# Side-chain swaps in a minibinder for a Sebaldella FMN-binding protein

The target was the pyridoxamine 5'-phosphate oxidase-related FMN-binding protein from Sebaldella, possibly just one domain of it.

Target sequence: MENIINVLKNSPVIFAATVDDKNRPNNRPIALAMEDNGILFFSTSTETSLFRDLQKNPFISFTAMIDQQSWIQINAEAVFAEDMATKEMIISNNQVLKKRFQTADNRILKIFKLSGGTAKFYDRSGNAPRIVNF

Starting binder: SEMSVEEIIDALYDAFIKVAENNKLDDDDQFDIFEVFMEAASLLKKAEKKGASKKEMSRVFRERLSPVFSFLYENGSIDFDDFRFFR

Co-folded model of the target and the binder:
Amino acid sequence: MENIINVLKNSPVIFAATVDDKNRPNNRPIALAMEDNGILFFSTSTETSLFRDLQKNPFISFTAMIDQQSWIQINAEAVFAEDMATKEMIISNNQVLKKRFQTADNRILKIFKLSGGTAKFYDRSGNAPRIVNF
Amino acid sequence: SEMSVEEIIDALYDAFIKVAENNKLDDDDQFDIFEVFMEAASLLKKAEKKGASKKEMSRVFRERLSPVFSFLYENGSIDFDDFRFFR
């Protein structure tokens, strides 16, 4: 779990893939909003395709570069975190989220966490990926 | 005077919002730019906390936001004088 957290915190960019209501893929950049006790939190808004896709299909896939020769793929289930304590913690610790949404009770702000999944660590060796379940 | 990392992040965020409004970006496009910016800001704060030099912080920022920053500059949406620290 610690290796996954470190990769996501240090990756130049993370891409998140979702499936829309017509079974077509959508993909976009995403940033880790917070990590707390090994739990990974992400933000979105009610007005994005990310939110709409996850409402109908909670499965999400991430790709992030580790370095120029290696990357991680994560397949996981997203679960929205509706409690105000979590939203307040994220807003207080993230300058950019606070600037955009101002307060944790902003109804457009949605926070989700990864409920579990599988991380695969790839490189250019041609070997099978190393697999970590969480 | 020299801007703090927090002040630089705020100024860049305001520039991105201005671009989004002027170009009438849809919600997905706005949020995609926002997410890239949020990651870059996180990396800048991490570098500052580790005692990185201004040169190193400028490099981190340019590597994360260079294409978006160049686009904003070429379209007249930001004033490079406010961001010379990162050139």
């Amino acid at each position: 779990m610690e290796n996954i957290i470190n990769v996501l915190k240090n990756s130049p960019v993370i891409f998140a893939a979702t499936v829309d209501d017509k079974n077509r893929p959508n993909n976009r950049p995403i940033a880790l909003a917070m990590e707390d006790n090994g739990i990974l939190f992400f933000s979105t808004s009610t007005e994005t395709s990310l939110f709409r896709d996850l409402q109908k299909n909670p499965f999400i896939s991430f790709t992030a570069m580790i370095d120029q020769q290696s990357w991680i793929q994560i397949n996981a289930e997203a679960v929205f975190a509706e409690d105000m304590a979590t939203k307040e913690m994220i807003i207080s610790n993230n300058q950019v989220l606070k600037k955009r949404f101002q307060t944790a009770d902003n109804r457009i702000l949605k926070i989700f966490k990864l409920s579990g999944g599988t991380a695969k660590f790839y490189d250019r060796s041609g070997n099978a990926p190393r697999i970590v379940n969480f | 005077s020299e801007m703090s990392v927090e002040e630089i992040i705020d100024a860049l965020y305001d520039a991105f919002i201005k671009v989004a409004e002027n170009n009438k970006l849809d919600d997905d496009d706005q949020f995609d730019i926002f997410e890239v910016f949020m990651e870059a800001a996180s990396l800048l704060k991490k570098a500052e906390k580790k005692g990185a030099s201004k040169k190193e912080m400028s490099r981190v920022f340019r590597e994360r936001l260079s294409p978006v920053f160049s686009f904003l500059y070429e379209n007249g949406s930001i004033d490079f004088d406010d961001f010379r620290f990162f050139r």

Every structure and outcome below was computed, so treat them as plausible predictions that no experiment has checked.

## Mutant 1: p.Asp27Glu and p.Asp28Val

These helix 2 swaps may have rendered the binder far less potent than the parent sequence, here the starting design. No reliable complex emerged. Binder Asp27 had sat against the like-charged target Glu47, while binder Asp28 had hydrogen-bonded to the backbone and side chain of target Ser49. Glutamate kept the unfavorable charge and valine's side chain cannot hydrogen-bond, so either could have contributed.

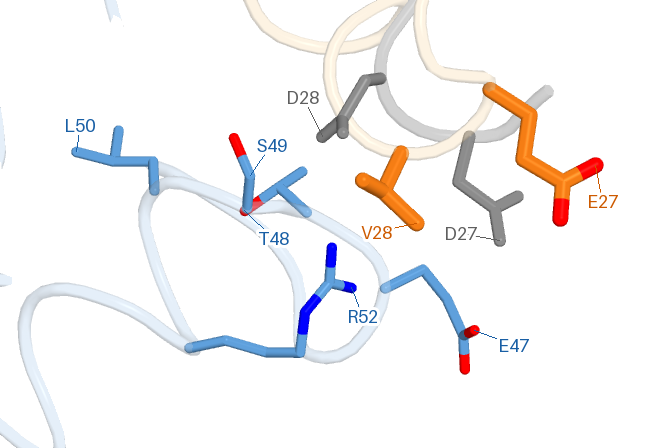
Binder p.Asp27Glu and p.Asp28Val near target Glu47, Thr48 and Ser49, with old side chains gray, new ones orange and target residues blue. Only one of the repeated predictions is pictured each time, with dashes for its possible hydrogen bonds; some don't hold up in repeat predictions, and the text doesn't count them.

## Mutant 2: p.Phe34Ile and p.Glu35Gln

This variant was predicted to bind much better, and became the parent sequence. In binder helix 2, Phe34 had touched target Val96, Leu97 and Arg100, whereas Ile34 reached only Arg100. Binder Gln35 kept the glutamate's packing on target Pro29 and Ile30 and its hydrogen bond to the Ala31 backbone, and added bonds to Ser43. An amide can donate as well as accept hydrogen bonds, which probably suited this site, though neither swap was tested alone.

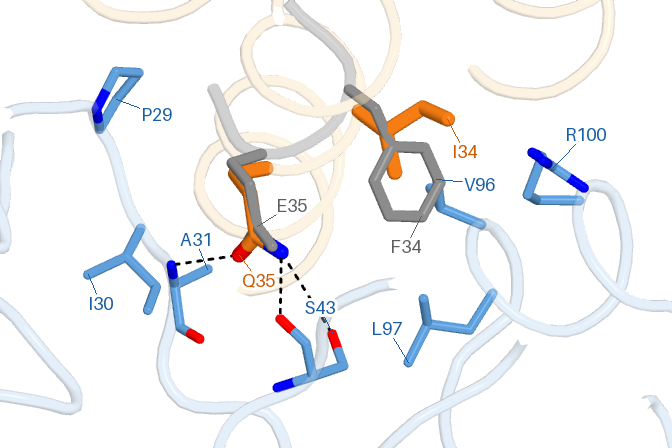
Binder p.Phe34Ile and p.Glu35Gln with target Pro29, Ile30, Ala31, Ser43, Val96, Leu97 and Arg100.

## Mutant 3: p.Asp28Thr and p.Phe37Met

The predicted change in binding was essentially none, so the parent sequence stayed. Binder Thr28 gave up some of the aspartate's contacts but still hydrogen-bonded to the backbone of target Ser49. Binder Met37, further along helix 2, rested on target Val96 as phenylalanine had. Each replacement seemed to preserve the essential job of its position.

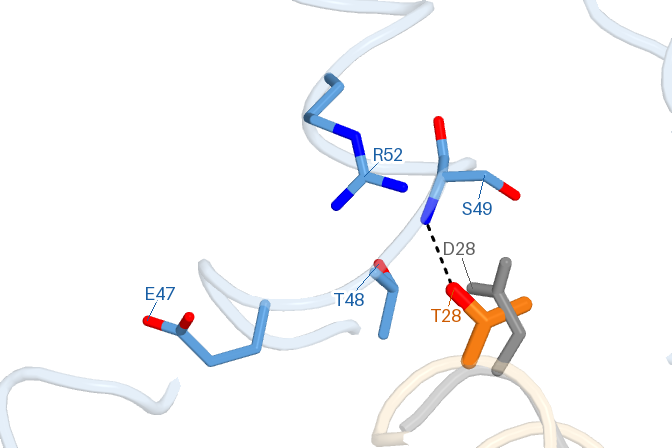
Binder p.Asp28Thr beside target Glu47, Thr48, Ser49 and Arg52.

## Mutant 4: p.Phe37Gln

Put simply, p.Phe37Gln made the binder stick far less tightly in the model, with no convincing docked arrangement. Binder Phe37 had covered target Val96. Glutamine is close in size to the tolerated methionine but has a polar tip, which suggested that this spot needed a hydrophobic partner.

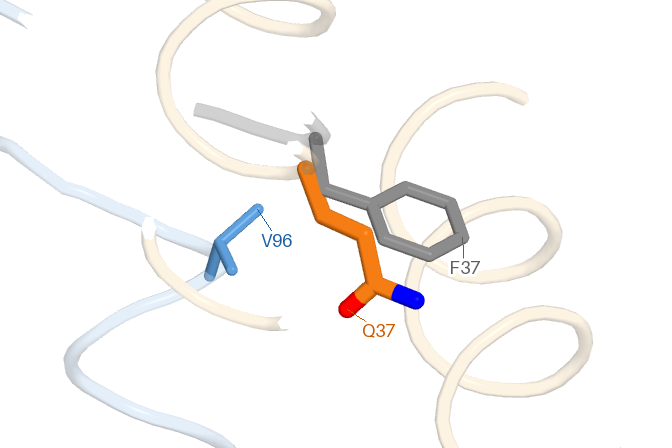
Binder p.Phe37Gln, overlaid on the parent's pose, beside target Val96.

## Mutant 5: p.Glu6Leu and p.Asp32Glu

As a result of these swaps, a great deal of predicted affinity was lost. In binder helix 1, Glu6 had touched target Gln95 and bonded to it through its backbone, but Leu6 hardly reached it. Binder Ile9 and Lys45 lost their Gln95 contacts too. In helix 2, binder Glu32 still met target Pro29 and added Arg28, while binder Val36 left Pro29. The looser hold on Gln95 was a plausible cause, though the swaps could not be separated.

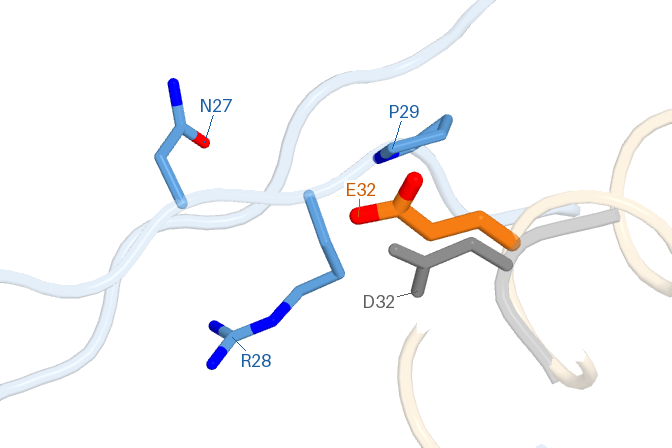
Binder p.Asp32Glu near target Asn27, Arg28 and Pro29.

## Mutant 6: p.Ile9Asn and p.Asp32Gln

This pair may have rendered the binder much less potent, and the model could not place it with confidence. Binder Ile9 in helix 1 had leaned on target Gln95, and binder Asp32 on target Pro29. Asparagine removed hydrophobic surface, while glutamine added length and dropped a charge. Which mattered more was unclear.

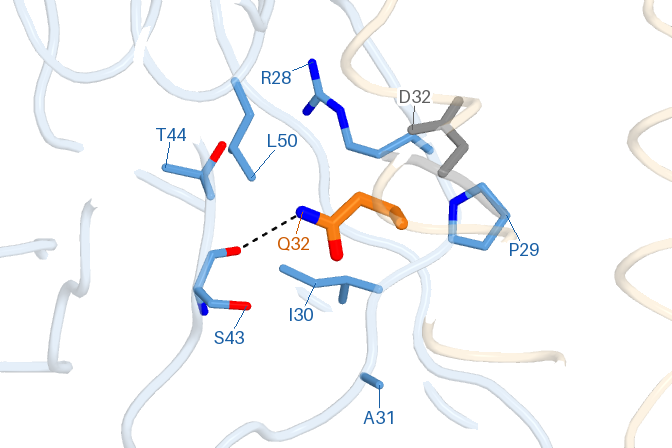
Binder p.Asp32Gln with target Arg28, Pro29, Ile30 and Ala31.

## Mutant 7: p.Ile9Glu and p.Glu39Leu

This variant was predicted to bind worse. Binder Glu9 still touched target Gln95. In helix 2, binder Glu39 had only grazed target Ser11, Pro12 and Ala31, whereas Leu39 settled against Ile14 and Ala31. However, binder Glu6 lost its backbone bond to target Gln95, binder Gln35 left target Pro29, and binder Met38 left target Val96. Those losses may have outweighed the new packing.

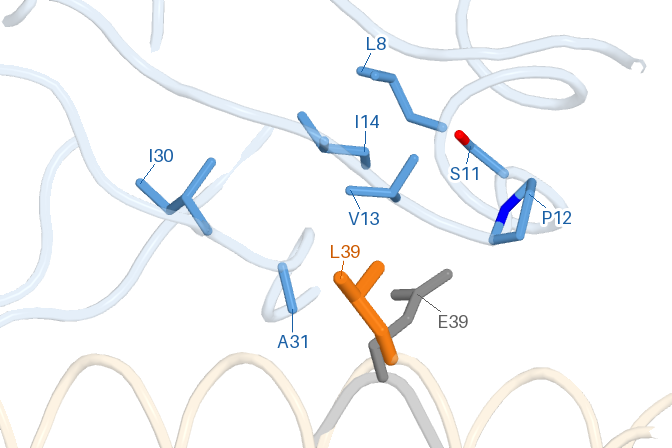
Binder p.Glu39Leu near target Ser11, Pro12, Ile14 and Ala31.

## Mutant 8: p.Glu39His and p.Lys46Glu

The computed change in binding was negligible, and the parent sequence was retained. Binder His39 gained a hydrogen bond to the backbone of target Ser11. Binder Lys46, late in helix 2, had bonded to target Asn10, but Glu46 found no lasting partner. Binder Gln35 also left target Pro29. Either gains and losses cancelled, or these contacts mattered little.

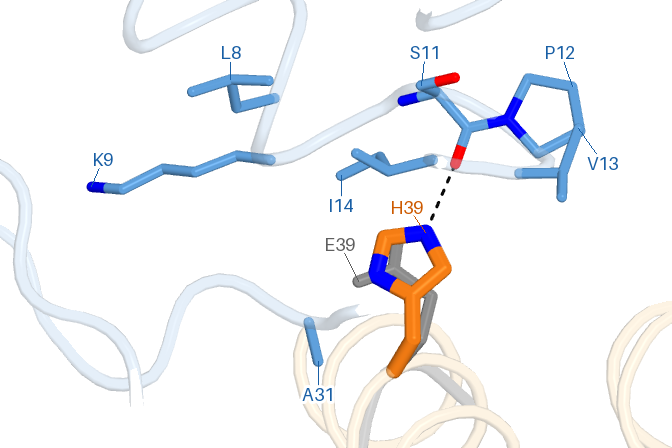
Binder p.Glu39His with target Ser11, Pro12, Ile14 and Ala31.

## Mutant 9: p.Asp14Phe and p.Met38Gly

Put simply, these swaps were expected to make the binder stick far less tightly, and no trustworthy pose was found. Binder Asp14 in helix 1 had formed a salt bridge with target Lys99, which phenylalanine cannot do. Binder Met38 in helix 2 had nestled among target Ala31, Ala33, Val96 and Leu97. Glycine offers that hydrophobic patch no side chain and tends to destabilize helices, so both swaps were suspects.

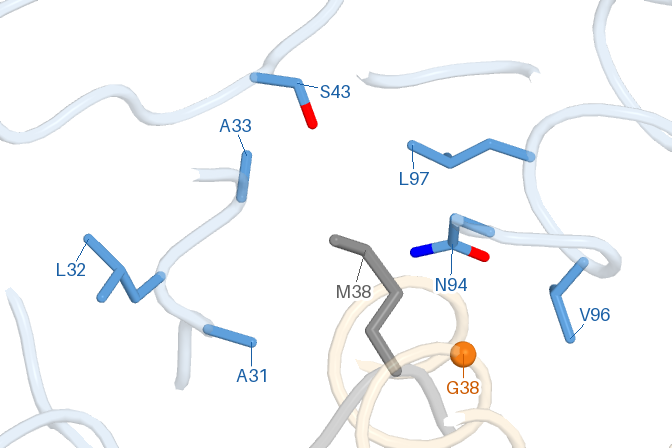
Binder p.Met38Gly among target Ala31, Ala33, Val96 and Leu97.

## Mutant 10: p.Asp10Gln and p.Gln35Tyr

With these swaps, predicted affinity fell sharply and the binder's placement became uncertain. Binder Asp10 in helix 1 had hydrogen-bonded to target Gln95 and paired with Lys99, a salt bridge that neutral glutamine cannot make. At binder position 35, a bulky tyrosine probably could not reproduce the amide's bonds to target Ala31 and Ser43.

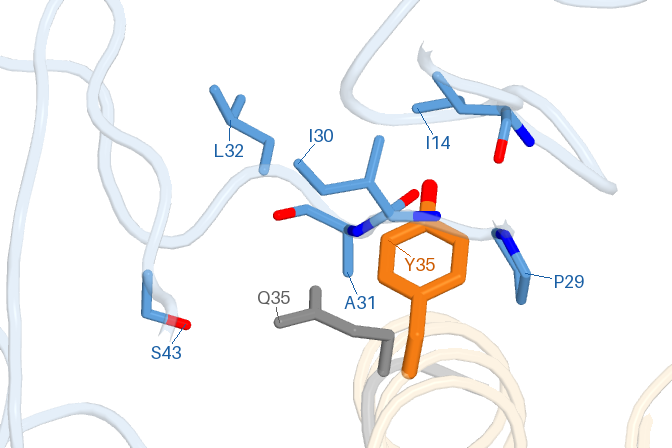
Binder p.Gln35Tyr, overlaid on the parent's pose, near target Pro29, Ile30, Ala31 and Ser43.

## Mutant 11: p.Phe31Asp and p.Met38Val

These helix 2 swaps may have rendered the binder more potent, and were carried forward as the parent sequence. Binder Phe31 had lain against target Ser43, Thr44, Thr48 and Phe101. Asp31 kept only Thr48 but formed a salt bridge with target Arg100. Binder Val38 still touched target Ala31, Val96 and Leu97, and its backbone now bonded to Asn94, as did binder Ser42.

Some contacts went, including the hydrogen bond from binder Lys45 to target Gln95. The new polar links may have more than compensated, but the credit belonged to the pair.

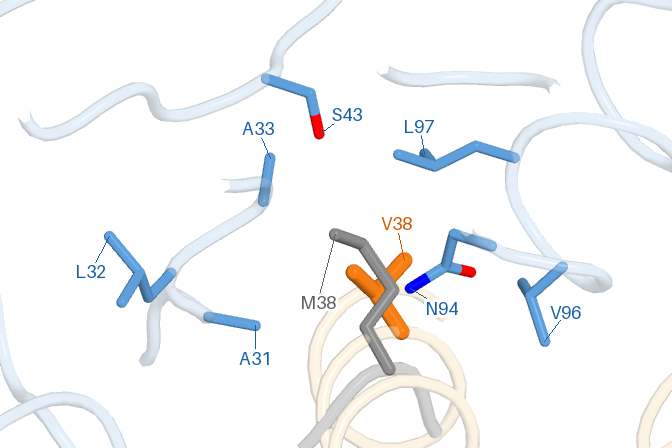
Binder p.Met38Val with target Ala31, Asn94, Val96 and Leu97.

## Mutant 12: p.Asp27Tyr and p.Asp28Tyr

The double-tyrosine variant was modelled as binding far worse. Neither ring kept a stable contact with the target. The like-charge pairing with target Glu47 disappeared, but so did binder Asp28's bonds to target Ser49, and binder Ser42 lost target Asn94. Binder Asp29 picked up a bond to Ser49, apparently without making up the difference.

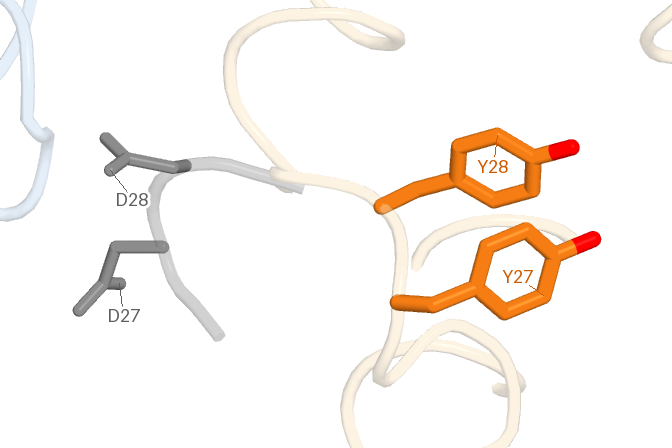
Binder p.Asp27Tyr and p.Asp28Tyr, with the old binder overlaid on the new pose and no target residue near enough to draw.

## Mutant 13: p.Asp14Glu

The predicted change in binding was a large decrease, with no dependable complex. Binder Asp14 had paired with target Lys99, and glutamate kept the charge while adding just one methylene. The salt bridge may have depended on the shorter reach, but the contacts did not really explain so large an effect.

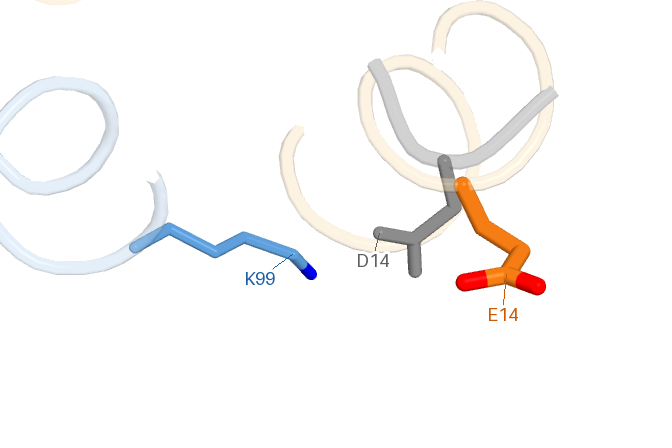
Binder p.Asp14Glu, overlaid on the parent's pose, beside target Lys99.

## Mutant 14: p.Tyr13Thr and p.Asp28Pro

Put simply, the model had this mutant sticking much less tightly. In binder helix 1, Tyr13 had spanned target Val96, Lys99 and Arg100, and the smaller threonine missed Arg100. Binder Pro28 touched target Glu47 but made no bonds to Ser49, and binder Val38 and Ser42 both lost target Asn94. Like valine and tyrosine, proline lacked the short polar side chain that position 28 seemed to need, although each was tested alongside another swap.

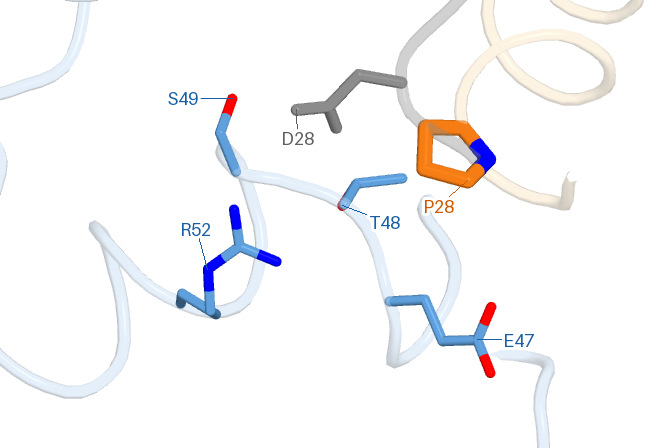
Binder p.Asp28Pro near target Glu47, Thr48, Ser49 and Arg52.

## Mutant 15: p.Glu6Ser

As a result of p.Glu6Ser, predicted affinity was gained, and this mutant became the parent sequence. Binder Ser6 kept the backbone hydrogen bond to target Gln95 and added another through its side chain. Because this swap came alone, the gain could be assigned to it. The short hydroxyl probably reached Gln95 in a way that neither glutamate nor leucine could.

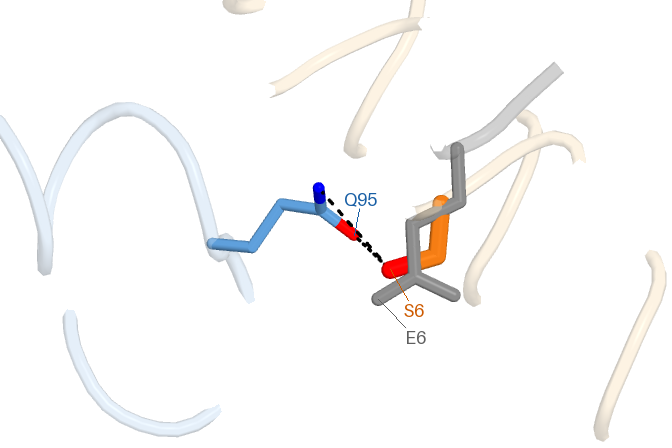
Binder p.Glu6Ser beside target Gln95.

## Mutant 16: p.Asp31Tyr and p.Val38Asp

These swaps may have rendered the binder far less potent, and no credible pose remained. Tyrosine at binder position 31 removed the charge that had paired with target Arg100. Aspartate at binder position 38 put a charge where valine had touched target Ala31 and Leu97. Earlier designs had accommodated an aromatic ring at 31, so the charge at 38 looked the likelier culprit, though it was not isolated.

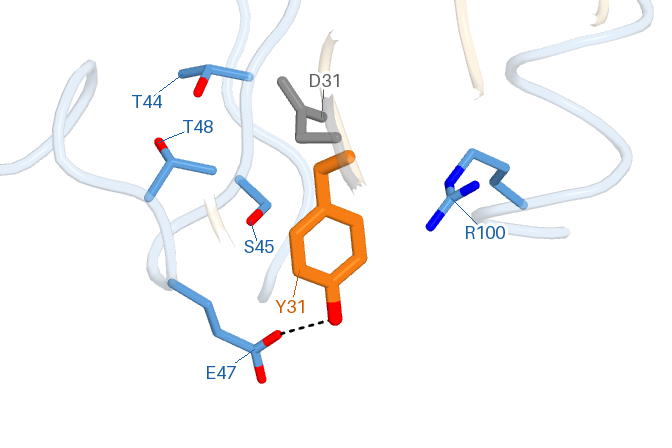
Binder p.Asp31Tyr with target Thr44, Ser45, Glu47, Thr48 and Arg100.

## What the predictions favored for this target

The best design was mutant 15, carrying p.Glu6Ser, p.Phe31Asp, p.Phe34Ile, p.Glu35Gln and p.Met38Val. It was predicted to bind far better than the start, with a confidently modelled interface.

Final binder: SEMSVSEIIDALYDAFIKVAENNKLDDDDQDDIIQVFVEAASLLKKAEKKGASKKEMSRVFRERLSPVFSFLYENGSIDFDDFRFFR

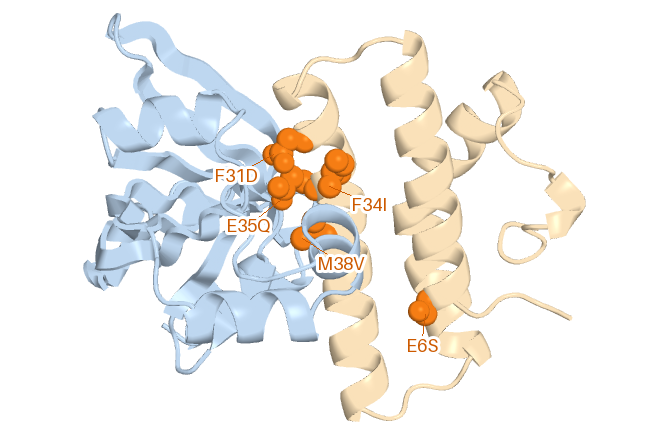
The whole final complex, with the target pale blue, the binder pale orange and side chains that differ from the start as orange spheres.

The predictions favored hydrophobic cover for target Val96, Leu97 and Ala31: phenylalanine or methionine at binder position 37, and valine or methionine at 38. Binder Tyr13 also covered target Val96, and binder Ile34 lay against target Arg100.

Around that patch, they favored well-fitted polar groups. Binder Ser6 and Asp10 held target Gln95, while binder Asp14 and Asp31 paired with target Lys99 and Arg100, respectively. Binder Gln35 bonded to the backbone at target Ala31 and Ser43, and aspartate or threonine at binder position 28 reached target Ser49.

The clearest things to avoid, each tested alone, were glutamine at binder position 37 and glutamate at 14. Paired swaps also argued, less directly, against glycine or aspartate at binder position 38, valine, tyrosine or proline at 28, polar replacements for Ile9, longer side chains at 32, and a bulky ring at 35.